An acidic protein surface poses a problem of compensation: its carboxylates and hydroxyls are well served by water, and a binder that covers the nonpolar groups among them must make up for the water it displaces. On the CdiI immunity protein domain-containing protein from Moraxella, the site combined such a helical face with a loop carrying both aspartate and isoleucine. All structures and binding effects described here came from computation, and none was measured.

Target sequence: MKKISRNHLEKLYDLETILSYLNPDIISDDVYDKLVHLSFDDYDRIIDIAYANHFESLDDINKNAFKKIINQSLNELSDEDIDYIFQSTTYFPMENSENHQFVKNLLLTIKDRFDWI

Starting minibinder, 69 residues: SEEYEAFVEEVLEEIRELVKEQGLDGNPKMQRFLARIKERSPSLDEETFEFEAERKIENFFYLYEAQNQ

Computed backbone of the complex, before any changes:
């Protein structure tokens, strides 16, 4: 079994910061109710509902942090890493056999939408 | 093991104190969130459990205020 270094653990749980915007135990019931009706591949609507308002109001410190996390997740995490984190809690219900593909497509769409990433 | 269970409870007790300081100790979403953290303990070693629990509660505090006041 491979031992996970502290640095790699930090990268895994950095991704969870971004995924927490989709956690029904954190997000408001209004946000959840809007998300539950979407197709899982409607990334632009998911971003509009769950991310955009908060991302548009981020200060420079948090923008830099989220920029690092998103690029780090896309460039340095394996599909297995992403699936591991996605399975660590309940996120917006996805009936998809490949959680990593959903996460990657979401992160790529976020990166395309926000010029500071 | 009995030692690991004691460690898990020590971590959760520290988190409950933070939750009380935020006024969220009676909040149903927080109660479910903490239960989900605890449920992860059999799958994790001590270092990973503590790391996961700390990161998850930080995310809760950060985002919950933004969306629920």
């Amino acid at each position: 079994m491979k031992k996970i270094s502290r640095n790699h653990l930090e990268k895994l749980y950095d991704l969870e910061t971004i995924l927490s915007y989709l956690n029904p135990d954190i997000i408001s019931d209004d946000v959840y109710d809007k998300l539950v009706h979407l197709s899982f591949d409607d990334y632009d609507r998911i971003i509009d509902i769950a991310y955009a308002n908060h991302f548009e109001s981020l200060d420079d410190i948090n923008k830099n942090a989220f920029k690092k996390i998103i690029n780090q997740s896309l460039n340095e995490l394996s599909d297995e890493d992403i699936d591991y984190i996605f399975q660590s809690t309940t996120y917006f219900p996805m009936e998809n056999s490949e959680n990593h593909q959903f996460v990657k497509n979401l992160l790529l769409t976020i990166k395309d939408r926000f010029d500071w990433i | 093991s009995e030692e690991y269970e004691a460690f898990v409870e020590e971590v959760l007790e520290e988190i409950r104190e933070l939750v009380k300081e935020q006024g969220l100790d009676g909040n149903p979403k927080m109660q479910r969130f903490l239960a989900r953290i605890k449920e992860r303990s059999p799958s994790l070693d001590e270092e990973t459990f503590e790391f996961e629990a700390e990161r998850k509660i930080e995310n809760f505090f950060y985002l919950y205020e933004a969306q629920n006041q």

The binder met the target with helix 2 (including positions 29 to 40) and helix 3 (including 47 to 68). Below, target residues are marked as such; all others are the binder's.

Trial 1 applied F33Y/R36W/E52W/N59Q. Phe33 had rested on target Asp25 and Ile26, Arg36 had paired with that aspartate, and Glu52 and Asn59 had hydrogen-bonded to target Tyr13 and Thr17, respectively. The calculation strongly disfavored the variant, leaving the starting design as the running best. No reliable complex emerged. Exchanging charged partners for bulky indoles may have contributed, but no mutation was isolated.

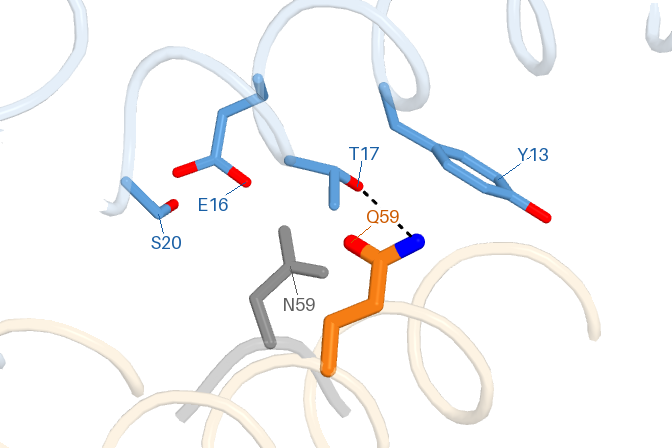
N59Q near target Tyr13, Glu16, Thr17 and Ser20, with the old side chain gray, the new one orange and target residues blue. Here and below, any dashes link polar atoms that lie close in one sampled model; the text follows the consensus of the predictions, so the two can differ.

In trial 2, E47L/N59D replaced Glu47, which grazed target Arg6, and Asn59, the partner of target Thr17. Predicted binding was improved, and this became the running best. Leu47 packed against target Leu9, Asp59 kept the hydrogen bond to target Thr17, and Arg55 also bonded to that threonine. These gains plausibly outweighed any repulsion between Asp59 and nearby target Glu16.

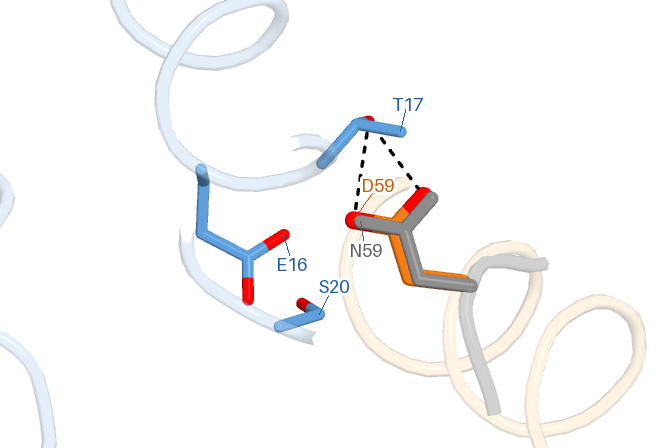
N59D beside target Glu16, Thr17 and Ser20.

Trial 3 introduced R40Q/L47F/K56L/Y62F. Arg40 had touched target Ser88; Leu47, target Leu9; Lys56, target Glu16 and Ser88; and Tyr62, target His54 and Phe66. The set was predicted to be tolerated, without advantage, and was not kept. Gln40 bonded to the backbone of target Ser88, while Phe47, Leu56 and Phe62 added packing with target Arg6, Tyr13 and Asn62, respectively. This may have offset the lysine's lost hydrogen bonds.

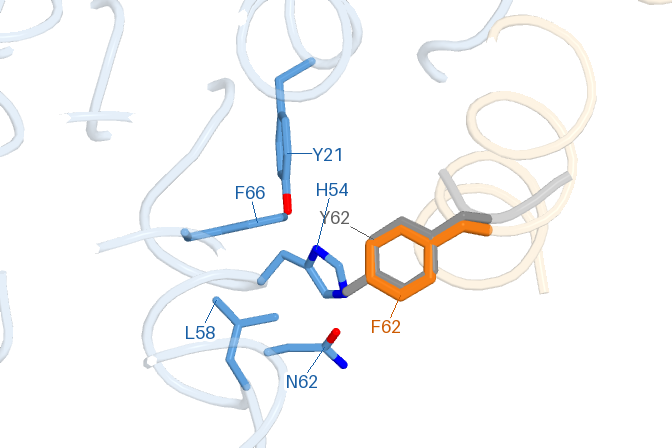
Y62F among target Tyr21, His54, Leu58, Asn62 and Phe66.

Trial 4 made R40L/R55K/Y64F/A66Q. Arg55 had formed a salt bridge with target Asp14 and hydrogen bonds to target Thr17 and the target Tyr13 backbone. Arg40 and Ala66 had met target Ser88 and His54, and Tyr64 had brushed target Ile26. The combination was computed to be highly unfavorable and was discarded. Its placement was uncertain, but lysine may have been unable to span the partners of a branched guanidinium group.

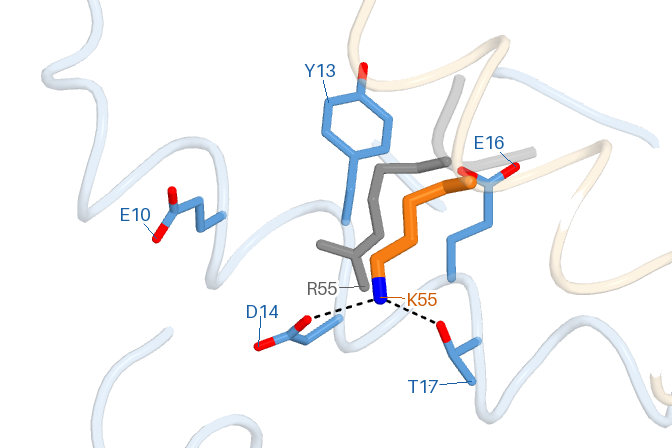
R55K near target Glu10, Tyr13, Asp14 and Thr17.

R32Y/E52D/R55L/Q67K, in trial 5, altered the salt bridges of Arg32 and Arg55 with target Asp25 and Asp14, and the contacts of Glu52 and Gln67 with target Tyr13 and Ile27. Predicted binding was greatly reduced, so the running best stood. No dependable arrangement was found; removing both arginines opposite an acidic surface was a plausible cause.

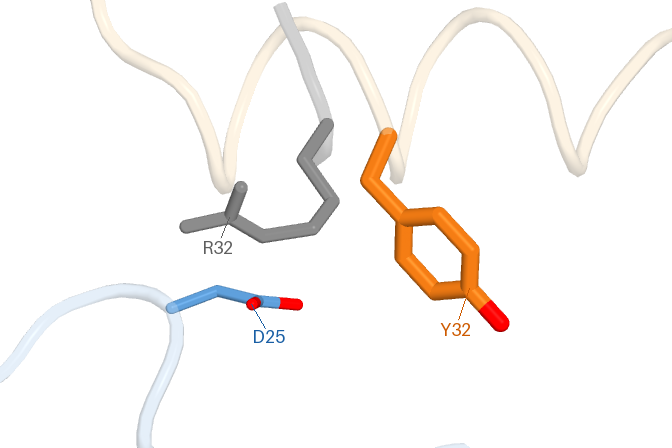
R32Y beside target Asp25, laid onto the earlier design's pose.

Trial 6 combined R32Y/R40S/T48N/A66R, at residues that had contacted target Asp25, Ser88, Met1 and His54, in that order. It was predicted to be severely damaging and was dropped. Without a trustworthy model of the complex, the lost Arg32 salt bridge was only one possible explanation.

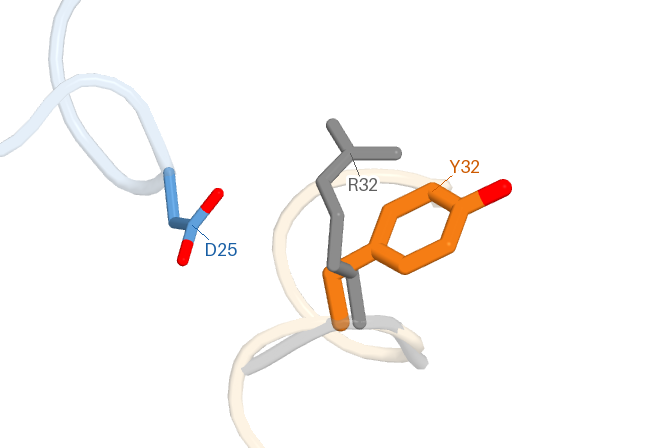
R32Y and target Asp25, with the variant superimposed on the earlier pose.

In trial 7, R36Q/R40S replaced the helix 2 arginines that paired with target Asp25 and lay against target Ser88. The calculation disfavored the pair, which was not retained. Gln36 only skimmed target Asp25 and Thr90, Ser40 found no steady partner, and Lys56 lost a hydrogen bond to target Ser88. Shorter, neutral side chains apparently gave up both reach and attraction.

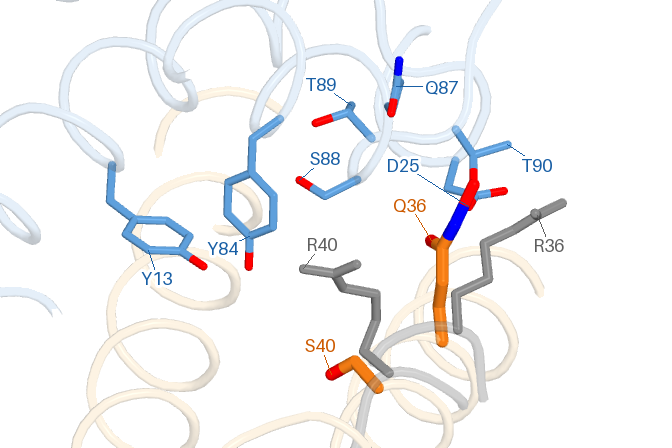
R36Q/R40S near target Asp25, Ser88 and Thr90.

Trial 8 tested K29E/L47F/E52D/K56E. Lys29 had bonded to the backbone of target Pro24 and Ile27 and paired with target Asp29. Leu47 and Glu52 had met target Leu9 and Tyr13, and Lys56 target Glu16 and Ser88. Computed to be very unfavorable, the variant was set aside. It had no credible bound position, probably because the charge reversals set carboxylates against carboxylates.

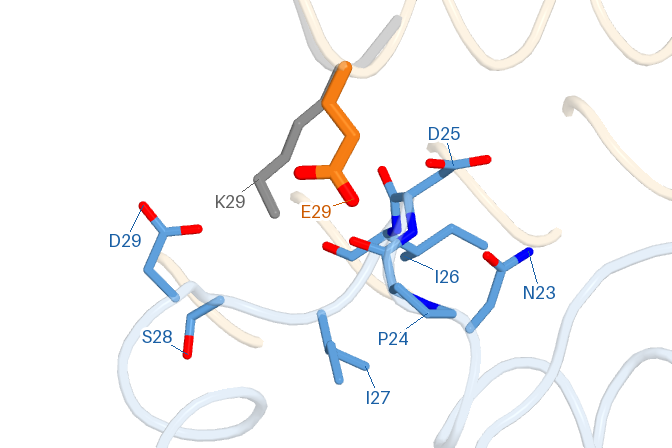
K29E near target residues Asn23 to Asp29, laid onto the earlier pose.

Trial 9 brought R36K/F51I/Y62L/Q67E. Arg36 had paired with target Asp25, and Phe51 had covered target Leu9, Glu10 and Tyr13; Tyr62 had touched target His54 and Phe66, and Gln67 target Ile27. The calculation favored this set, making it the running best. Lys36 preserved the salt bridge, Ile51 fitted against target Arg6, Leu9 and Tyr13, Leu62 retained target His54, and Glu67 hydrogen-bonded to target Ser28. Arg40 gained a backbone bond to target Ser88, while Lys29 left target Asp29 for target Ile26. Aromatic rings thus seemed dispensable at 51 and 62, though no single mutation could be credited.

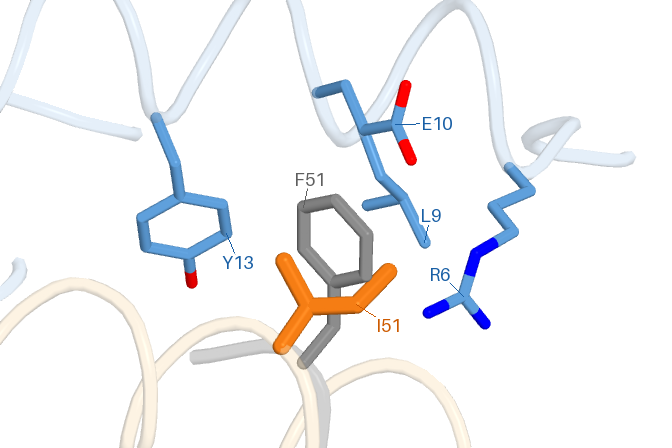
F51I among target Arg6, Leu9, Glu10 and Tyr13.

Trial 10 made F33L/R40D/L63Q/E67D. Phe33 had lain on target Asp25 and Ile26, and Leu63 on target Ser20, Tyr21 and Ile26; Arg40 and Glu67 had bonded to target Ser88 and Ser28. Predicted binding was sharply reduced, and the running best held. Leu33 and Asp67 made only glancing contact, Asp40 had no steady partner, and Gln63 lost target Ser20. Placing an amide against nonpolar surface may have compounded the lost hydrogen bonds.

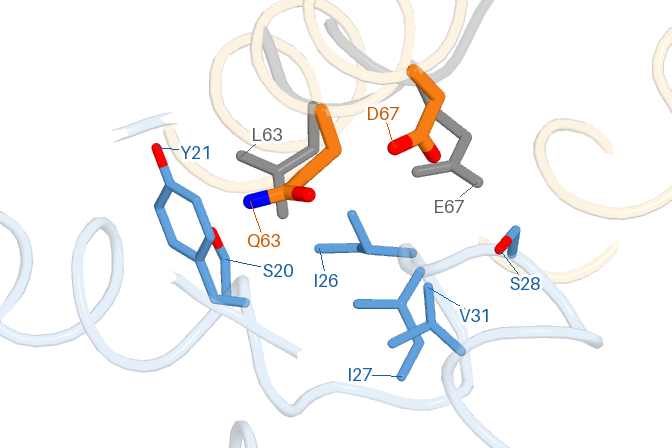
L63Q/E67D near target Ser20, Tyr21, Ile26 and Ser28.

In trial 11, R40N/A66Q changed the residues touching target Ser88 and His54. Predicted binding was essentially unchanged, and neither mutation was carried forward. Asn40 lost steady contact, but Gln66 hydrogen-bonded to target Tyr21 and Glu67 to target His54. Gains on helix 3 appeared to balance the loss on helix 2.

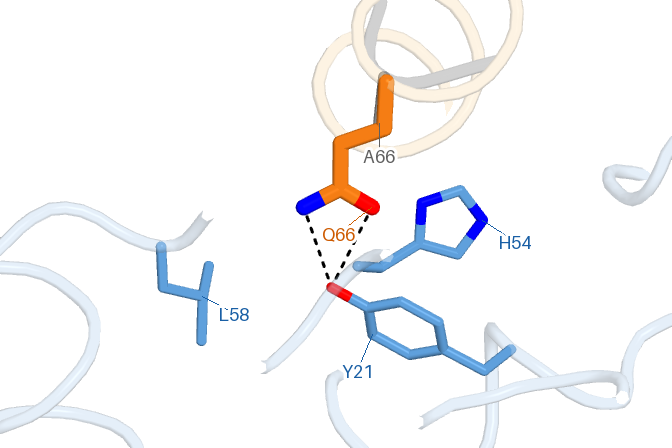
A66Q beside target Tyr21, His54 and Leu58.

Trial 12 applied R40H/E52W/R55Y/L62V. Arg40 and Glu52 had bonded to target Ser88 and Tyr13, Arg55 had linked target Tyr13, Asp14 and Thr17, and Leu62 had touched target His54. The variant was heavily disfavored by the calculation and abandoned. His40 disengaged, Val62 scarcely reached its partner, and Trp52 kept packing but no hydrogen bond. Tyr55 bonded to target Asp14, probably a poor substitute for arginine's charged network.

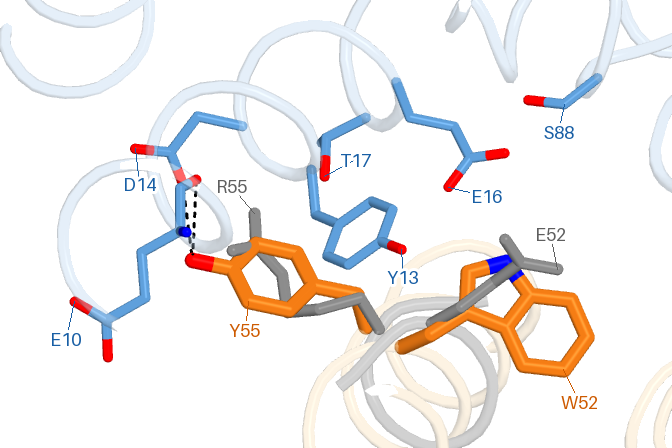
R55Y/E52W near target Tyr13, Asp14, Glu16 and Thr17.

K29R/F33L/E52V/K56Y followed in trial 13. Lys29 and Phe33 had held the loop around target Ile26, Glu52 had bonded to target Tyr13, and Lys56 had paired with target Glu16. The set was computed to be unfavorable and was not adopted. Arg29 and Leu33 kept only part of their loop contacts, Val52 merely packed, and Tyr56 traded the salt bridge for a backbone bond to target Ser88. Lys36 also lost its salt bridge, suggesting a general erosion of polar pairing.

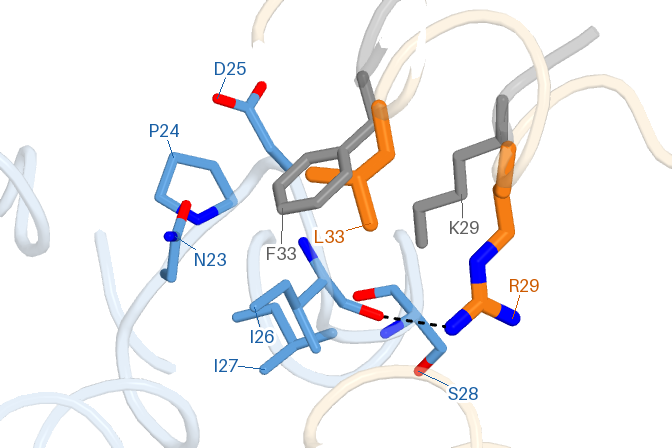
K29R/F33L along target residues Asn23 to Ser28.

Trial 14 introduced F33D/K36E/E52R/F60W. Both phenylalanines had touched target Ile26, Lys36 had paired with target Asp25, and Glu52 had bonded to target Tyr13. The mutations were predicted to be very damaging and were rejected. The complex could not be modelled with confidence, although new acids at 33 and 36 would be expected to repel target Asp25.

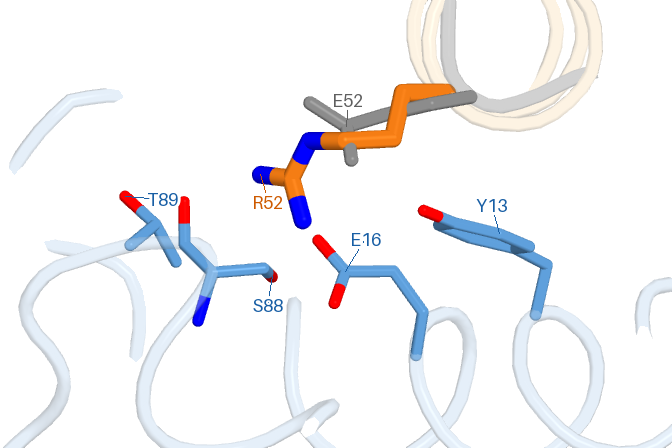
E52R near target Tyr13, Glu16 and Ser88, overlaid on the earlier pose.

In trial 15, K29E/R55W/K56G/A66V replaced Lys29 on the target's loop backbone, Arg55 and Lys56 opposite target Asp14 and Glu16, and Ala66 against target His54. Predicted binding fell far below that of the running best, which remained. No convincing pose resulted, plausibly because so much positive charge had been removed.

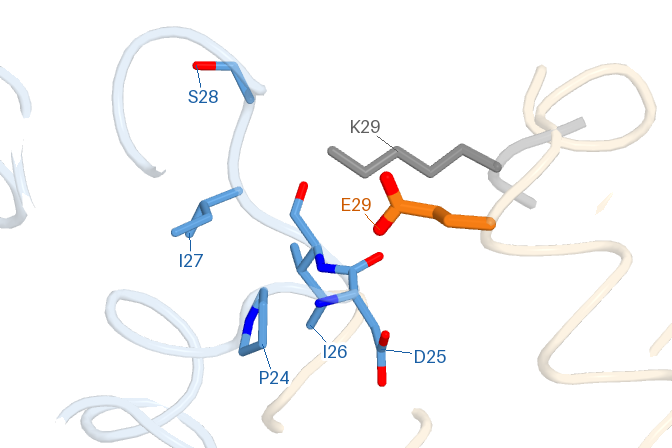
K29E beside target residues Pro24 to Ser28, placed on the earlier pose.

Trial 16 combined K29E/F33S/D59E/F60M. Lys29, Phe33 and Phe60 had all contacted target Ile26, while Asp59 had hydrogen-bonded to target Thr17 and Ser20. The calculation strongly disfavored the set, and it was dropped. The new contacts were uncertain; changing so many neighbors of the target loop together may have released it.

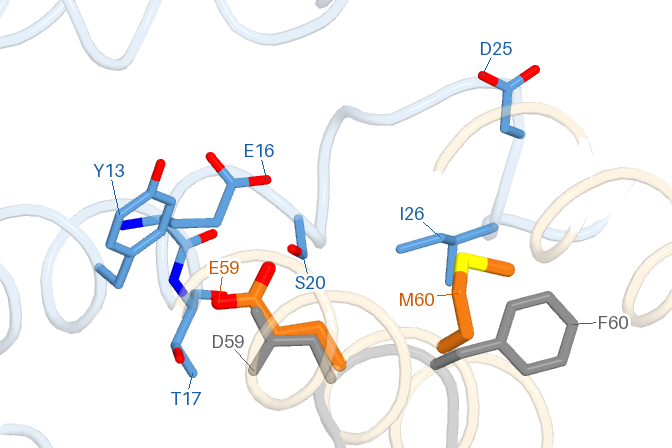
D59E/F60M near target Thr17, Ser20 and Ile26, laid onto the earlier pose.

Trial 17 made I51V/D59Y, where Ile51 had covered target Arg6, Leu9 and Tyr13, and Asp59 had bridged target Thr17 and Ser20. The pair was computed to be markedly unfavorable and was not kept. The binder shifted: Val51 lost target Tyr13, Tyr59 lay on target Thr17 without hydrogen bonding, and Lys29 and Arg55 each lost a backbone bond. The ring was perhaps too large for a position suited to short polar groups.

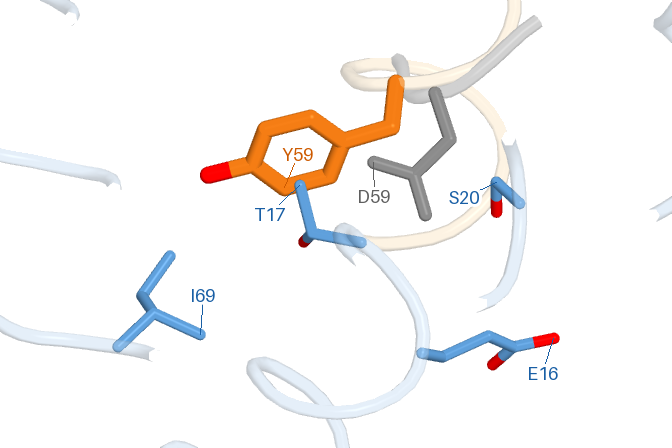
D59Y near target Glu16, Thr17, Ser20 and Ile69.

Trial 18 tested K36D/L63I/A66L/E67R. Lys36 had paired with target Asp25, Leu63 had covered target Ser20, Tyr21 and Ile26, Ala66 had met target His54, and Glu67 had bonded to target Ser28. Predicted binding was reduced, leaving the running best in place. Ile63 and Leu66 kept the same partners, so the likelier costs were Asp36 facing a like charge and Arg67 giving up the hydrogen bond to rest on target Ile27.

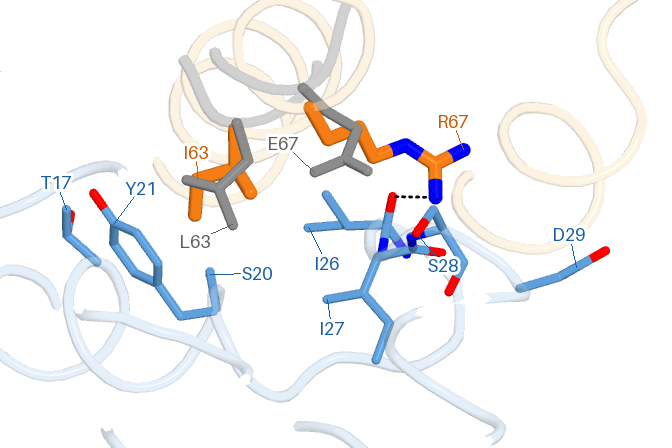
L63I/E67R near target Ser20, Tyr21, Ile26, Ile27 and Ser28.

Trial 19 applied L12M/E17A/F33L/L63V. Leu12 and Glu17, in helix 1, had no steady target contact; Phe33 had touched target Asp25 and Ile26, and Leu63 target Ser20, Tyr21 and Ile26. The set was predicted to be advantageous and became the running best. Val63 added target Ile27, Leu33 only grazed the loop, and Lys29 regained target Pro24 and Asp29. Smaller side chains may have let the loop seat differently, but contacts did not explain any contribution from helix 1.

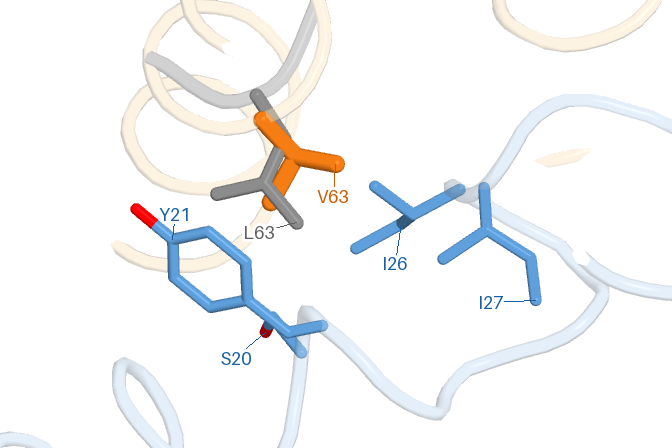
L63V among target Ser20, Tyr21, Ile26 and Ile27.

That design was the best overall, with a confidently modelled interface and predicted binding greatly improved over the start. It carried L12M/E17A/F33L/R36K/E47L/F51I/N59D/Y62L/L63V/Q67E.

Final sequence: SEEYEAFVEEVMEEIRALVKEQGLDGNPKMQRLLAKIKERSPSLDELTFEIEAERKIEDFFLVYEAENQ

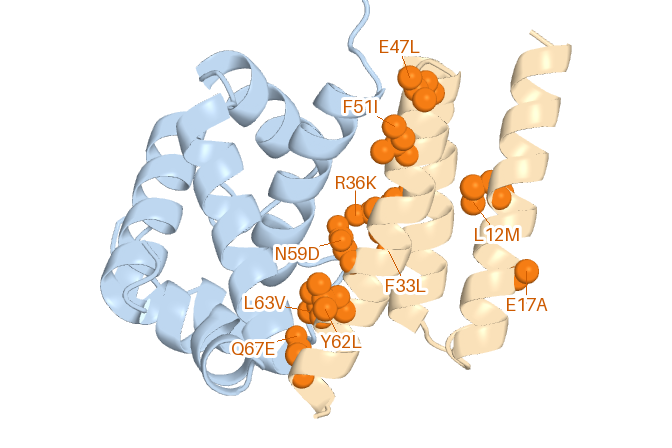
The final complex, with the target pale blue, the binder pale orange and side chains that differ from the start as orange spheres.

The predictions favored positive side chains opposite the target's acids: Lys29 at target Asp29 and the adjoining backbone, lysine or arginine at 36 for target Asp25, and Arg55 across target Glu10, Tyr13, Asp14 and Thr17. Lys56 paired with target Glu16 and Arg40 bonded to target Ser88, although each was replaceable in some combinations. Binder acids suited the target's hydroxyls, with Glu52 at target Tyr13, Asp59 at target Thr17 and Ser20, and Glu67 at target Ser28. Nonpolar packing came from Leu47 and Ile51 around target Leu9, and from Phe60, Leu62 and Val63 over the patch formed by target Tyr21 and Ile26.

The combinations disfavored by the calculation included acids at 29 or 36, every replacement tried for Glu52, Arg55 or Phe60, longer side chains at 59 and a polar one at 63. Because these mutations always came in groups, they marked risks to avoid without establishing individual causes.